# Fitting an antibody to a CPCC domain

The surface this antibody covered was a helix and the long loop following it, on a cysteine-rich CPCC domain-containing protein from Bacillota. The helix offered several hydrophobic side chains, the loop was rich in arginine, and a strand phenylalanine and a few acidic residues lay nearby.

Target sequence: MKYACPCCGYKTLELKPPGTYDICEICFWEDDGVQFDDPDYEGGANSESLRQYQKAFLMGRVNRRPTDKDERDQDWTPLSDNKALLS

Starting antibody Fv: VH: QVQLQQSGPRLVRPSQTLSLTCAISGDSISNTSVSWSWIRQSPSRGLEWLGRTQYFIKWRNDYAVSVKSRITVNPDTSRNQFTLQLNSVTPEDTALYYCARYSIEPKDEPSAFAYWGQGTLVTVSS VL: QSALTQPASVSGSPGQSITISCTGTSSDVGNLDLVSWYQQHPDKAPKVLLYEASIRPSGVSSRFSGSKSGNTASLTISGLQAEDQADYHCSSVTSDRLEVFGGGTKLTVL

Modelled complex:
Amino acid sequence: MKYACPCCGYKTLELKPPGTYDICEICFWEDDGVQFDDPDYEGGANSESLRQYQKAFLMGRVNRRPTDKDERDQDWTPLSDNKALLS
Amino acid sequence: QVQLQQSGPRLVRPSQTLSLTCAISGDSISNTSVSWSWIRQSPSRGLEWLGRTQYFIKWRNDYAVSVKSRITVNPDTSRNQFTLQLNSVTPEDTALYYCARYSIEPKDEPSAFAYWGQGTLVTVSS
Amino acid sequence: QSALTQPASVSGSPGQSITISCTGTSSDVGNLDLVSWYQQHPDKAPKVLLYEASIRPSGVSSRFSGSKSGNTASLTISGLQAEDQADYHCSSVTSDRLEVFGGGTKLTVL
């Protein structure tokens, strides 16, 4: 049984997040519980925050491309919408 | 300050390969927070993204479906530049070609194509 | 064929507000949170106006604002000025994480 990566939603993790330090083979996110609890925290196991990492994945930055053989959590969605500056 | 300088021939005959080069100053082509794209513009099709090269763990390329069978984008780390090769061109490939830098994960930069080369008008004609 | 649809042209008078739409035409282009807007004057490369649907880069006038609802992102230009006469392009990312541009909108200031 594999668990969904907090960053990309693909079921690549061997242990249930958060806080496992397991590494997603698709997006290369390392499951740091501190960065899961504070998704804007930079400088944990990942130099970038979880929110930054999700954005990079959505824009095409991957360790490997997902294929039709990879299963994604269908309920997974990015942690937040947009960091909009409203005037 | 990031600058992109394009070079390459402006006239290409049908069936030949269109080749353009984009030289980068003010940034490294191996910057993992950006990607490097080719985009073309014609009156009939507007702006058309063609493909990109990006370094993260290793080099990866992504191409638009419309040109995927004919395109190659190559990074050159020693010269800090990347190239476009478009094979088997026809007059429909006549366009203004741009290279552009996309910031994938900006702290202080727009997540957009914020830096463009000067553009190269390539005519495909016999 | 573009997966993002924009009106071919819009017009307005100085001082008015206008809105340019950018509509996803397939389920593959449904994440409008990553929409960018570009202004392009003749013989010049596009310039970023907005990114992530509504964020203005430093140096872009507050007259430019963006929003999204459903499958449509919108660029609004308030206090229209003569120099706003240009082409406007939207872009986004497909579900396969490929870039796509809208067809472009020519804005005429009358």

Every structure and effect on binding described here came from a computer prediction, with nothing measured. Antibody residues carry HC or LC for the heavy or light chain, and residues without a prefix belong to the target. Numbering runs sequentially along each chain. Each design was built on, and compared with, the best one so far, called the reference.

## 1. HC F56V

The HC F56V variant's engagement with the target likely faded sharply. In CDR-H2, HC F56 had nestled among F28, Y53, R61 and V62. With valine, the model could not place the antibody reliably, which suggested that a short, branched side chain could not fill the ring's space.

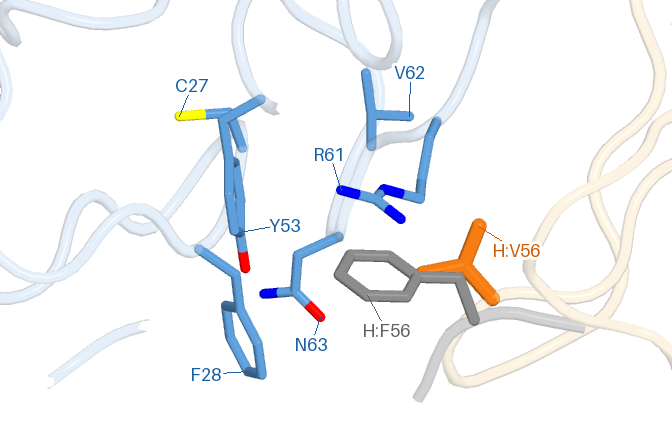
HC F56V near F28, Y53, R61 and V62, with the old side chain gray, the new one orange and target residues blue. In every panel, a dashed line is a polar contact in that particular model; the discussion ignores those that don't recur across predictions.

## 2. HC F56D

Against the reference, HC F56D was predicted to make the antibody a poorer binder. Again no dependable pose emerged. Aspartate is small and costly to strip of water, probably a poor match for this largely hydrophobic site.

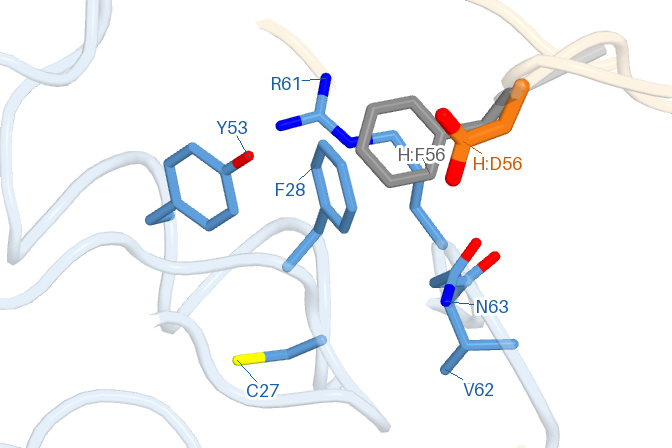
HC F56D laid onto the earlier design's pose, near F28, Y53, R61 and V62.

## 3. HC K107R

HC K107R was likely a wash. Lysine and arginine each formed a salt bridge from CDR-H3 to E42, so either positive group seemed to serve. LC R97 also picked up a contact with F57, without evident benefit.

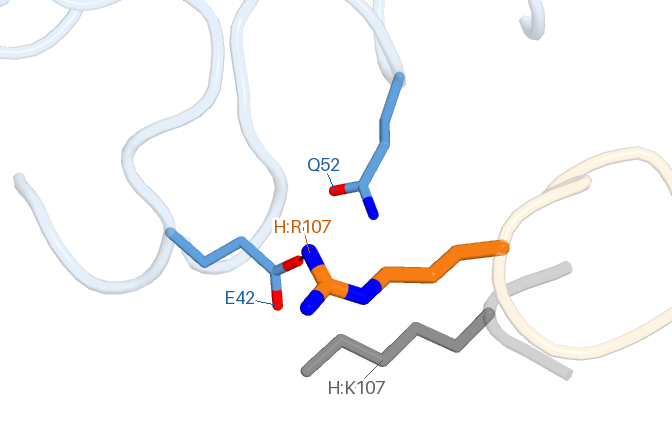
HC K107R beside E42 and Q52.

## 4. HC E105A

Relative to the reference, HC E105A was likely beneficial for binding. The CDR-H3 glutamate had rested against E48 and Q52, bringing two negative charges together. Alanine only grazed this patch, while LC L34 gained a contact with L58. Relief from repulsion plausibly outweighed the lost packing, and this design became the reference.

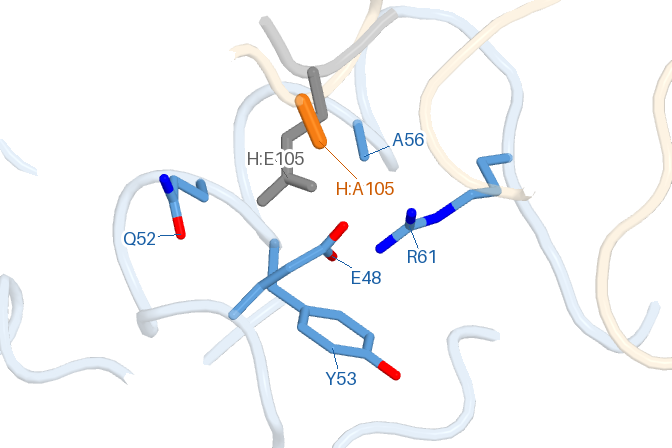
HC E105A with E48, Q52, A56 and R61.

## 5. HC F56V

With HC F56V on the new reference, engagement with the target likely weakened greatly. The ring's contacts with F28, Y53, R61 and V62 again gave way to an uncertain pose. The improved CDR-H3 apparently could not compensate.

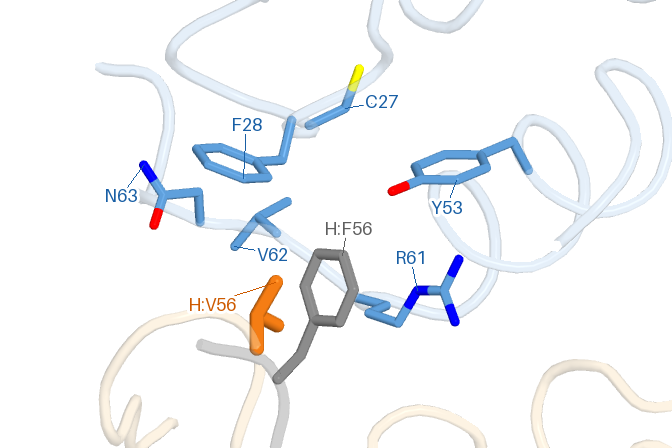
HC F56V among F28, Y53, R61 and V62.

## 6. HC F56D

HC F56D was predicted to leave a far poorer binder than this reference. No trustworthy arrangement was available to inspect, but exchanging a packed aromatic ring for a charge remained the probable cost.

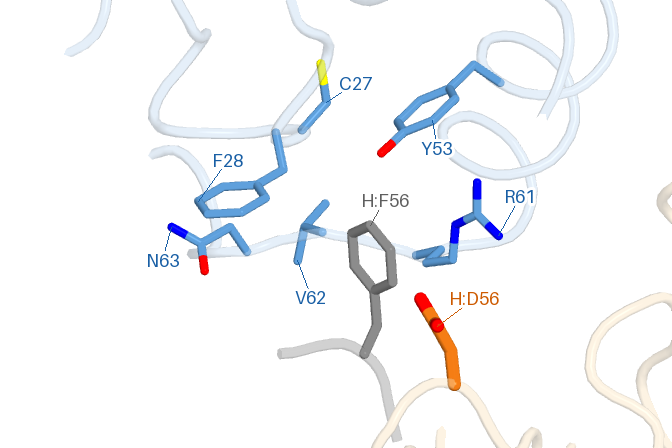
HC F56D among F28, Y53, R61 and V62.

## 7. HC F56Y

HC F56Y was likely a setback. Tyrosine still lay against F28, R61 and V62, but hydrogen-bonded to Y53 where phenylalanine had packed against it. Elsewhere, HC A105 settled against Q52. The ring seemed to preserve the pose, while the new bond may not have repaid the cost of accommodating a hydroxyl.

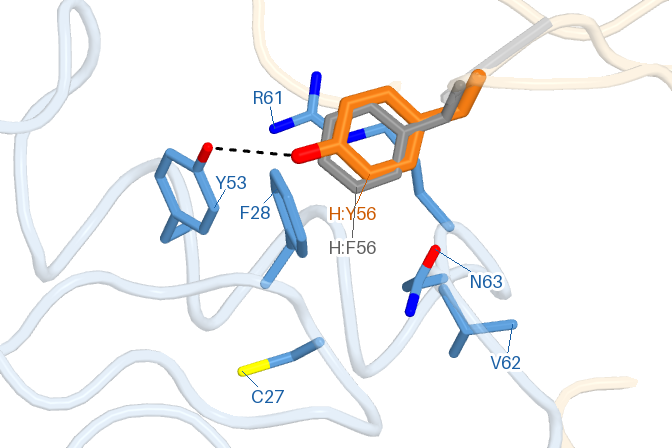
HC F56Y beside Y53, with F28, R61 and V62.

## 8. HC F56L

HC F56L was likely highly detrimental to binding compared with the reference. Leucine, though hydrophobic, yielded no reliable pose. The site between F28 and Y53 apparently favored the breadth and flatness of phenylalanine as well as its nonpolar character.

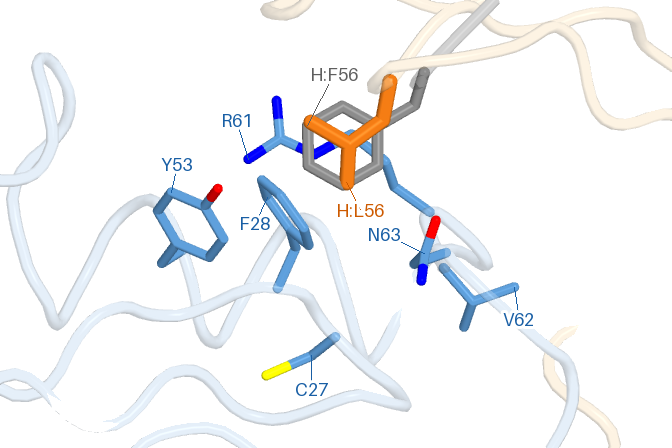
HC F56L near F28, Y53, R61 and V62.

## 9. LC S54Q

The LC S54Q variant's engagement likely held steady. Neither serine nor the longer glutamine made lasting contact with the target from this CDR-L2 position, consistent with the flat result.

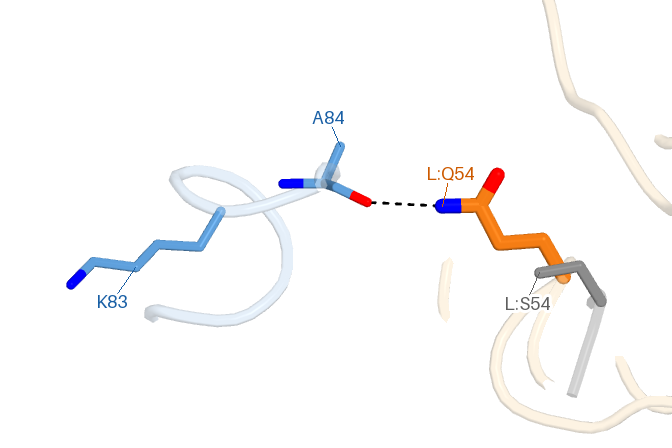
LC S54Q with K83 and A84.

## 10. HC R60K

HC R60K was predicted to leave binding about where the reference had it. The CDR-H2 arginine had hydrogen-bonded to the backbone of V62 and N63 and leaned on N63, while sitting near positive R65. Lysine kept the V62 bond and packed against both residues. It no longer came as close to R65, but still brought a positive charge to an arginine-rich loop.

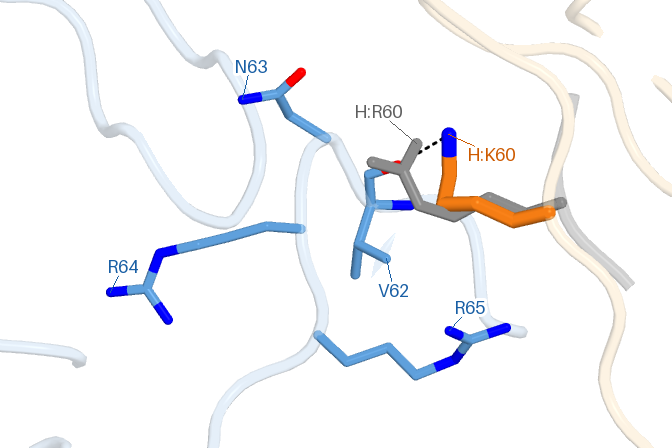
HC R60K along V62, N63, R64 and R65.

## 11. HC R60Q

HC R60Q was likely an improvement. Glutamine retained the bond to the V62 backbone, and HC K58 took over bonding to the N63 backbone. Since lysine had made little difference, removing the positive charge altogether seemed to matter more than just withdrawing from R65. The replacement joined HC E105A in the reference.

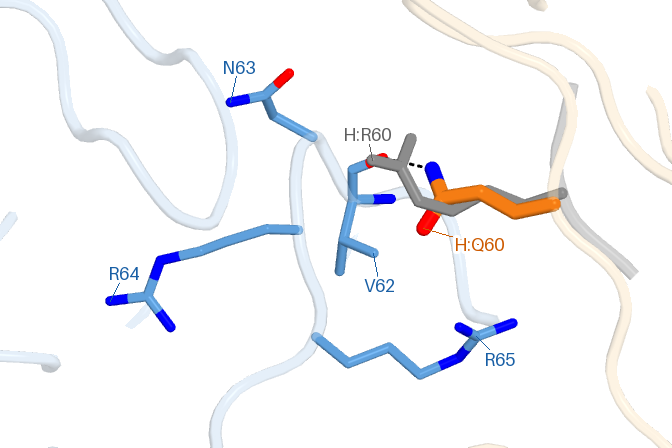
HC R60Q along V62, N63, R64 and R65.

## 12. HC I57L

Relative to the reference, HC I57L was likely neutral for binding. Both isomers touched F28 and N63 from CDR-H2, suggesting that branching mattered little here. HC I104 lost its contact with M59 at no clear cost.

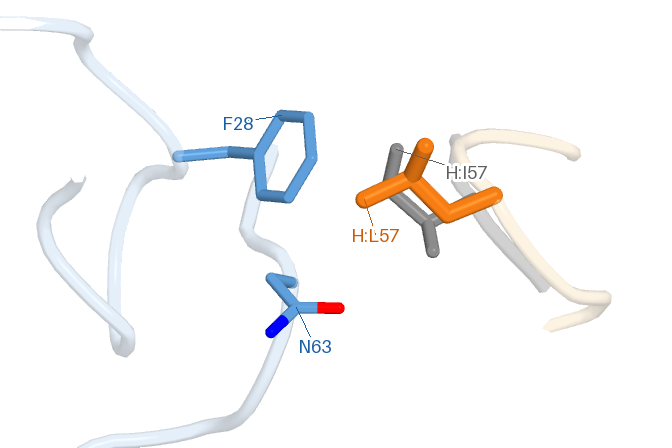
HC I57L beside F28 and N63.

## 13. HC I104Y

Engagement likely stayed level with HC I104Y. In CDR-H3, tyrosine kept isoleucine's contacts with A56 and M59 and also reached R61. Meanwhile LC V93 met M59, and LC R97 let go of L58. There seemed to be room for a ring, but no net reward.

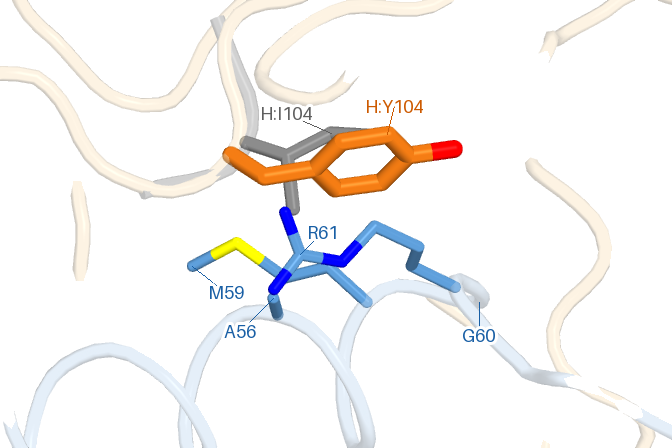
HC I104Y with A56, M59 and R61.

## 14. LC I55K

Against the reference, LC I55K was predicted to make a better binder. The CDR-L2 isoleucine had lacked a consistent partner, whereas lysine formed a salt bridge with D81. It also approached the target's own K55, but the attraction apparently outweighed that repulsion. This design became the reference.

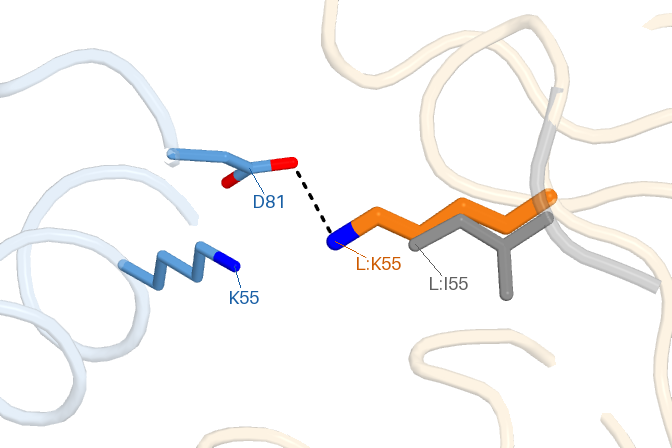
LC I55K with the target's K55 and D81.

## 15. HC Q60R

HC Q60R was likely a step backward. The restored arginine bonded to the backbone of N63 instead of V62 and returned a positive charge near R65, fitting the earlier inference about this loop.

Other contacts shifted too and may have contributed. HC K58 lost its bond to N63, HC K107 its salt bridge to E42, and HC S111 its packing with M59. HC R52 gained a bond to the M59 backbone, and LC D33 came near the likewise negative D81. The reference kept glutamine.

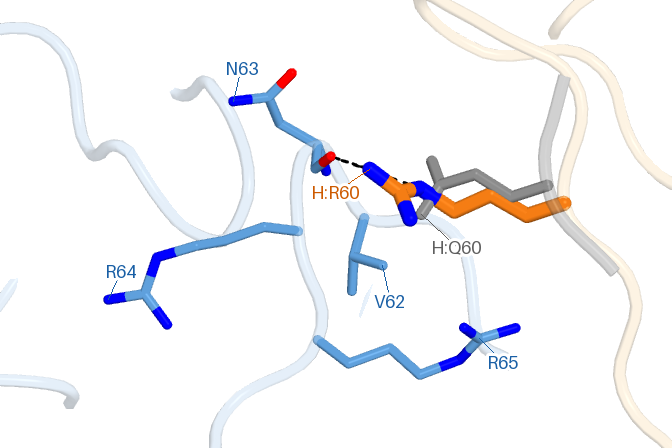
HC Q60R along V62, N63, R64 and R65.

## 16. HC P106S

HC P106S was likely neutral for binding relative to the reference. Proline had only brushed Q52, and serine made no persistent contact. CDR-H3 did not appear to depend on proline's rigidity here.

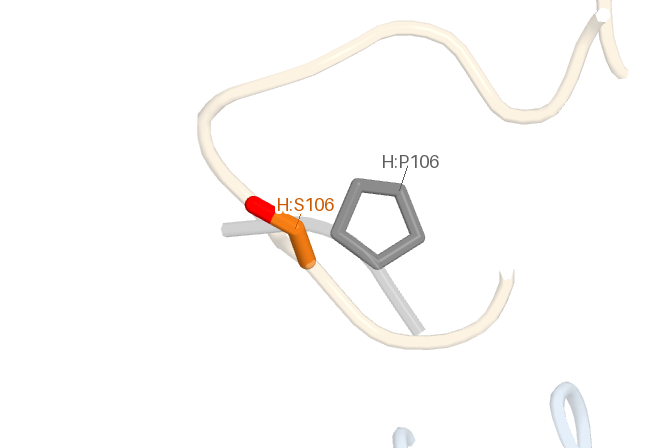
HC P106S, with no target residue close enough to draw.

## 17. HC Y102I

The HC Y102I variant's engagement with the target likely intensified. Both side chains packed against M59, so that contact alone did not explain the gain. Nearby, HC I104 acquired a backbone-to-backbone hydrogen bond with A56 and a contact with R61, while LC L34 lost touch with M59. The smaller residue may have let CDR-H3 settle more snugly on the helix, and it was kept.

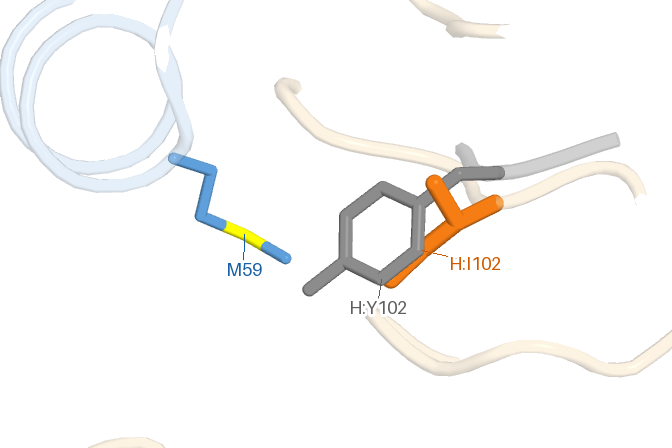
HC Y102I beside M59.

## What the predictions favored

Design 17 was the best overall. It carried HC R60Q/Y102I/E105A and LC I55K, and was predicted to bind far better than the start.

Final sequence: VH: QVQLQQSGPRLVRPSQTLSLTCAISGDSISNTSVSWSWIRQSPSRGLEWLGRTQYFIKWQNDYAVSVKSRITVNPDTSRNQFTLQLNSVTPEDTALYYCARISIAPKDEPSAFAYWGQGTLVTVSS VL: QSALTQPASVSGSPGQSITISCTGTSSDVGNLDLVSWYQQHPDKAPKVLLYEASKRPSGVSSRFSGSKSGNTASLTISGLQAEDQADYHCSSVTSDRLEVFGGGTKLTVL

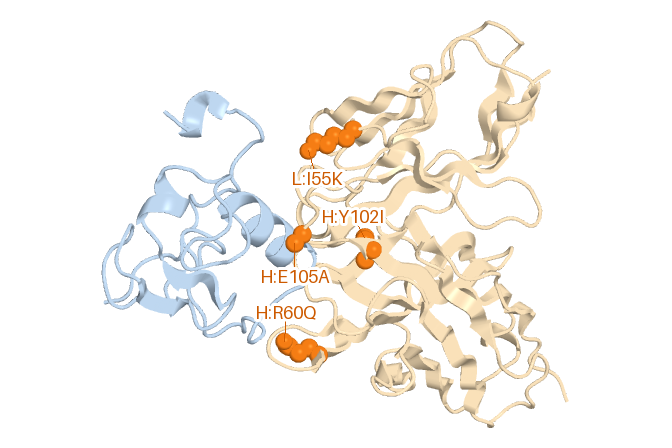
The final complex, with the target pale blue, the antibody pale orange and side chains that differ from the start as orange spheres.

The predictions favored phenylalanine at HC 56 as an anchor among F28, Y53, R61 and V62. Around M59 and A56, they favored hydrophobic packing, with isoleucine preferred to tyrosine at HC 102 and either accepted at HC 104. HC S111 and LC V93 also bordered M59 in the final model, while LC L34 and LC R97 covered L58, though none of these four was varied.

Charge preferences were local. The models favored lysine at LC 55 facing D81, and accepted lysine or arginine at HC 107 facing E42. They preferred neutral glutamine at HC 60, where it could bond to the loop's backbone, and small, uncharged alanine at HC 105. The framework's HC D62, also never varied, paired with R65.

The choices to avoid, by these predictions, were a negative charge beside E48, a positive one at HC 60 near R65, and a smaller, charged or hydroxyl-bearing substitute for HC F56.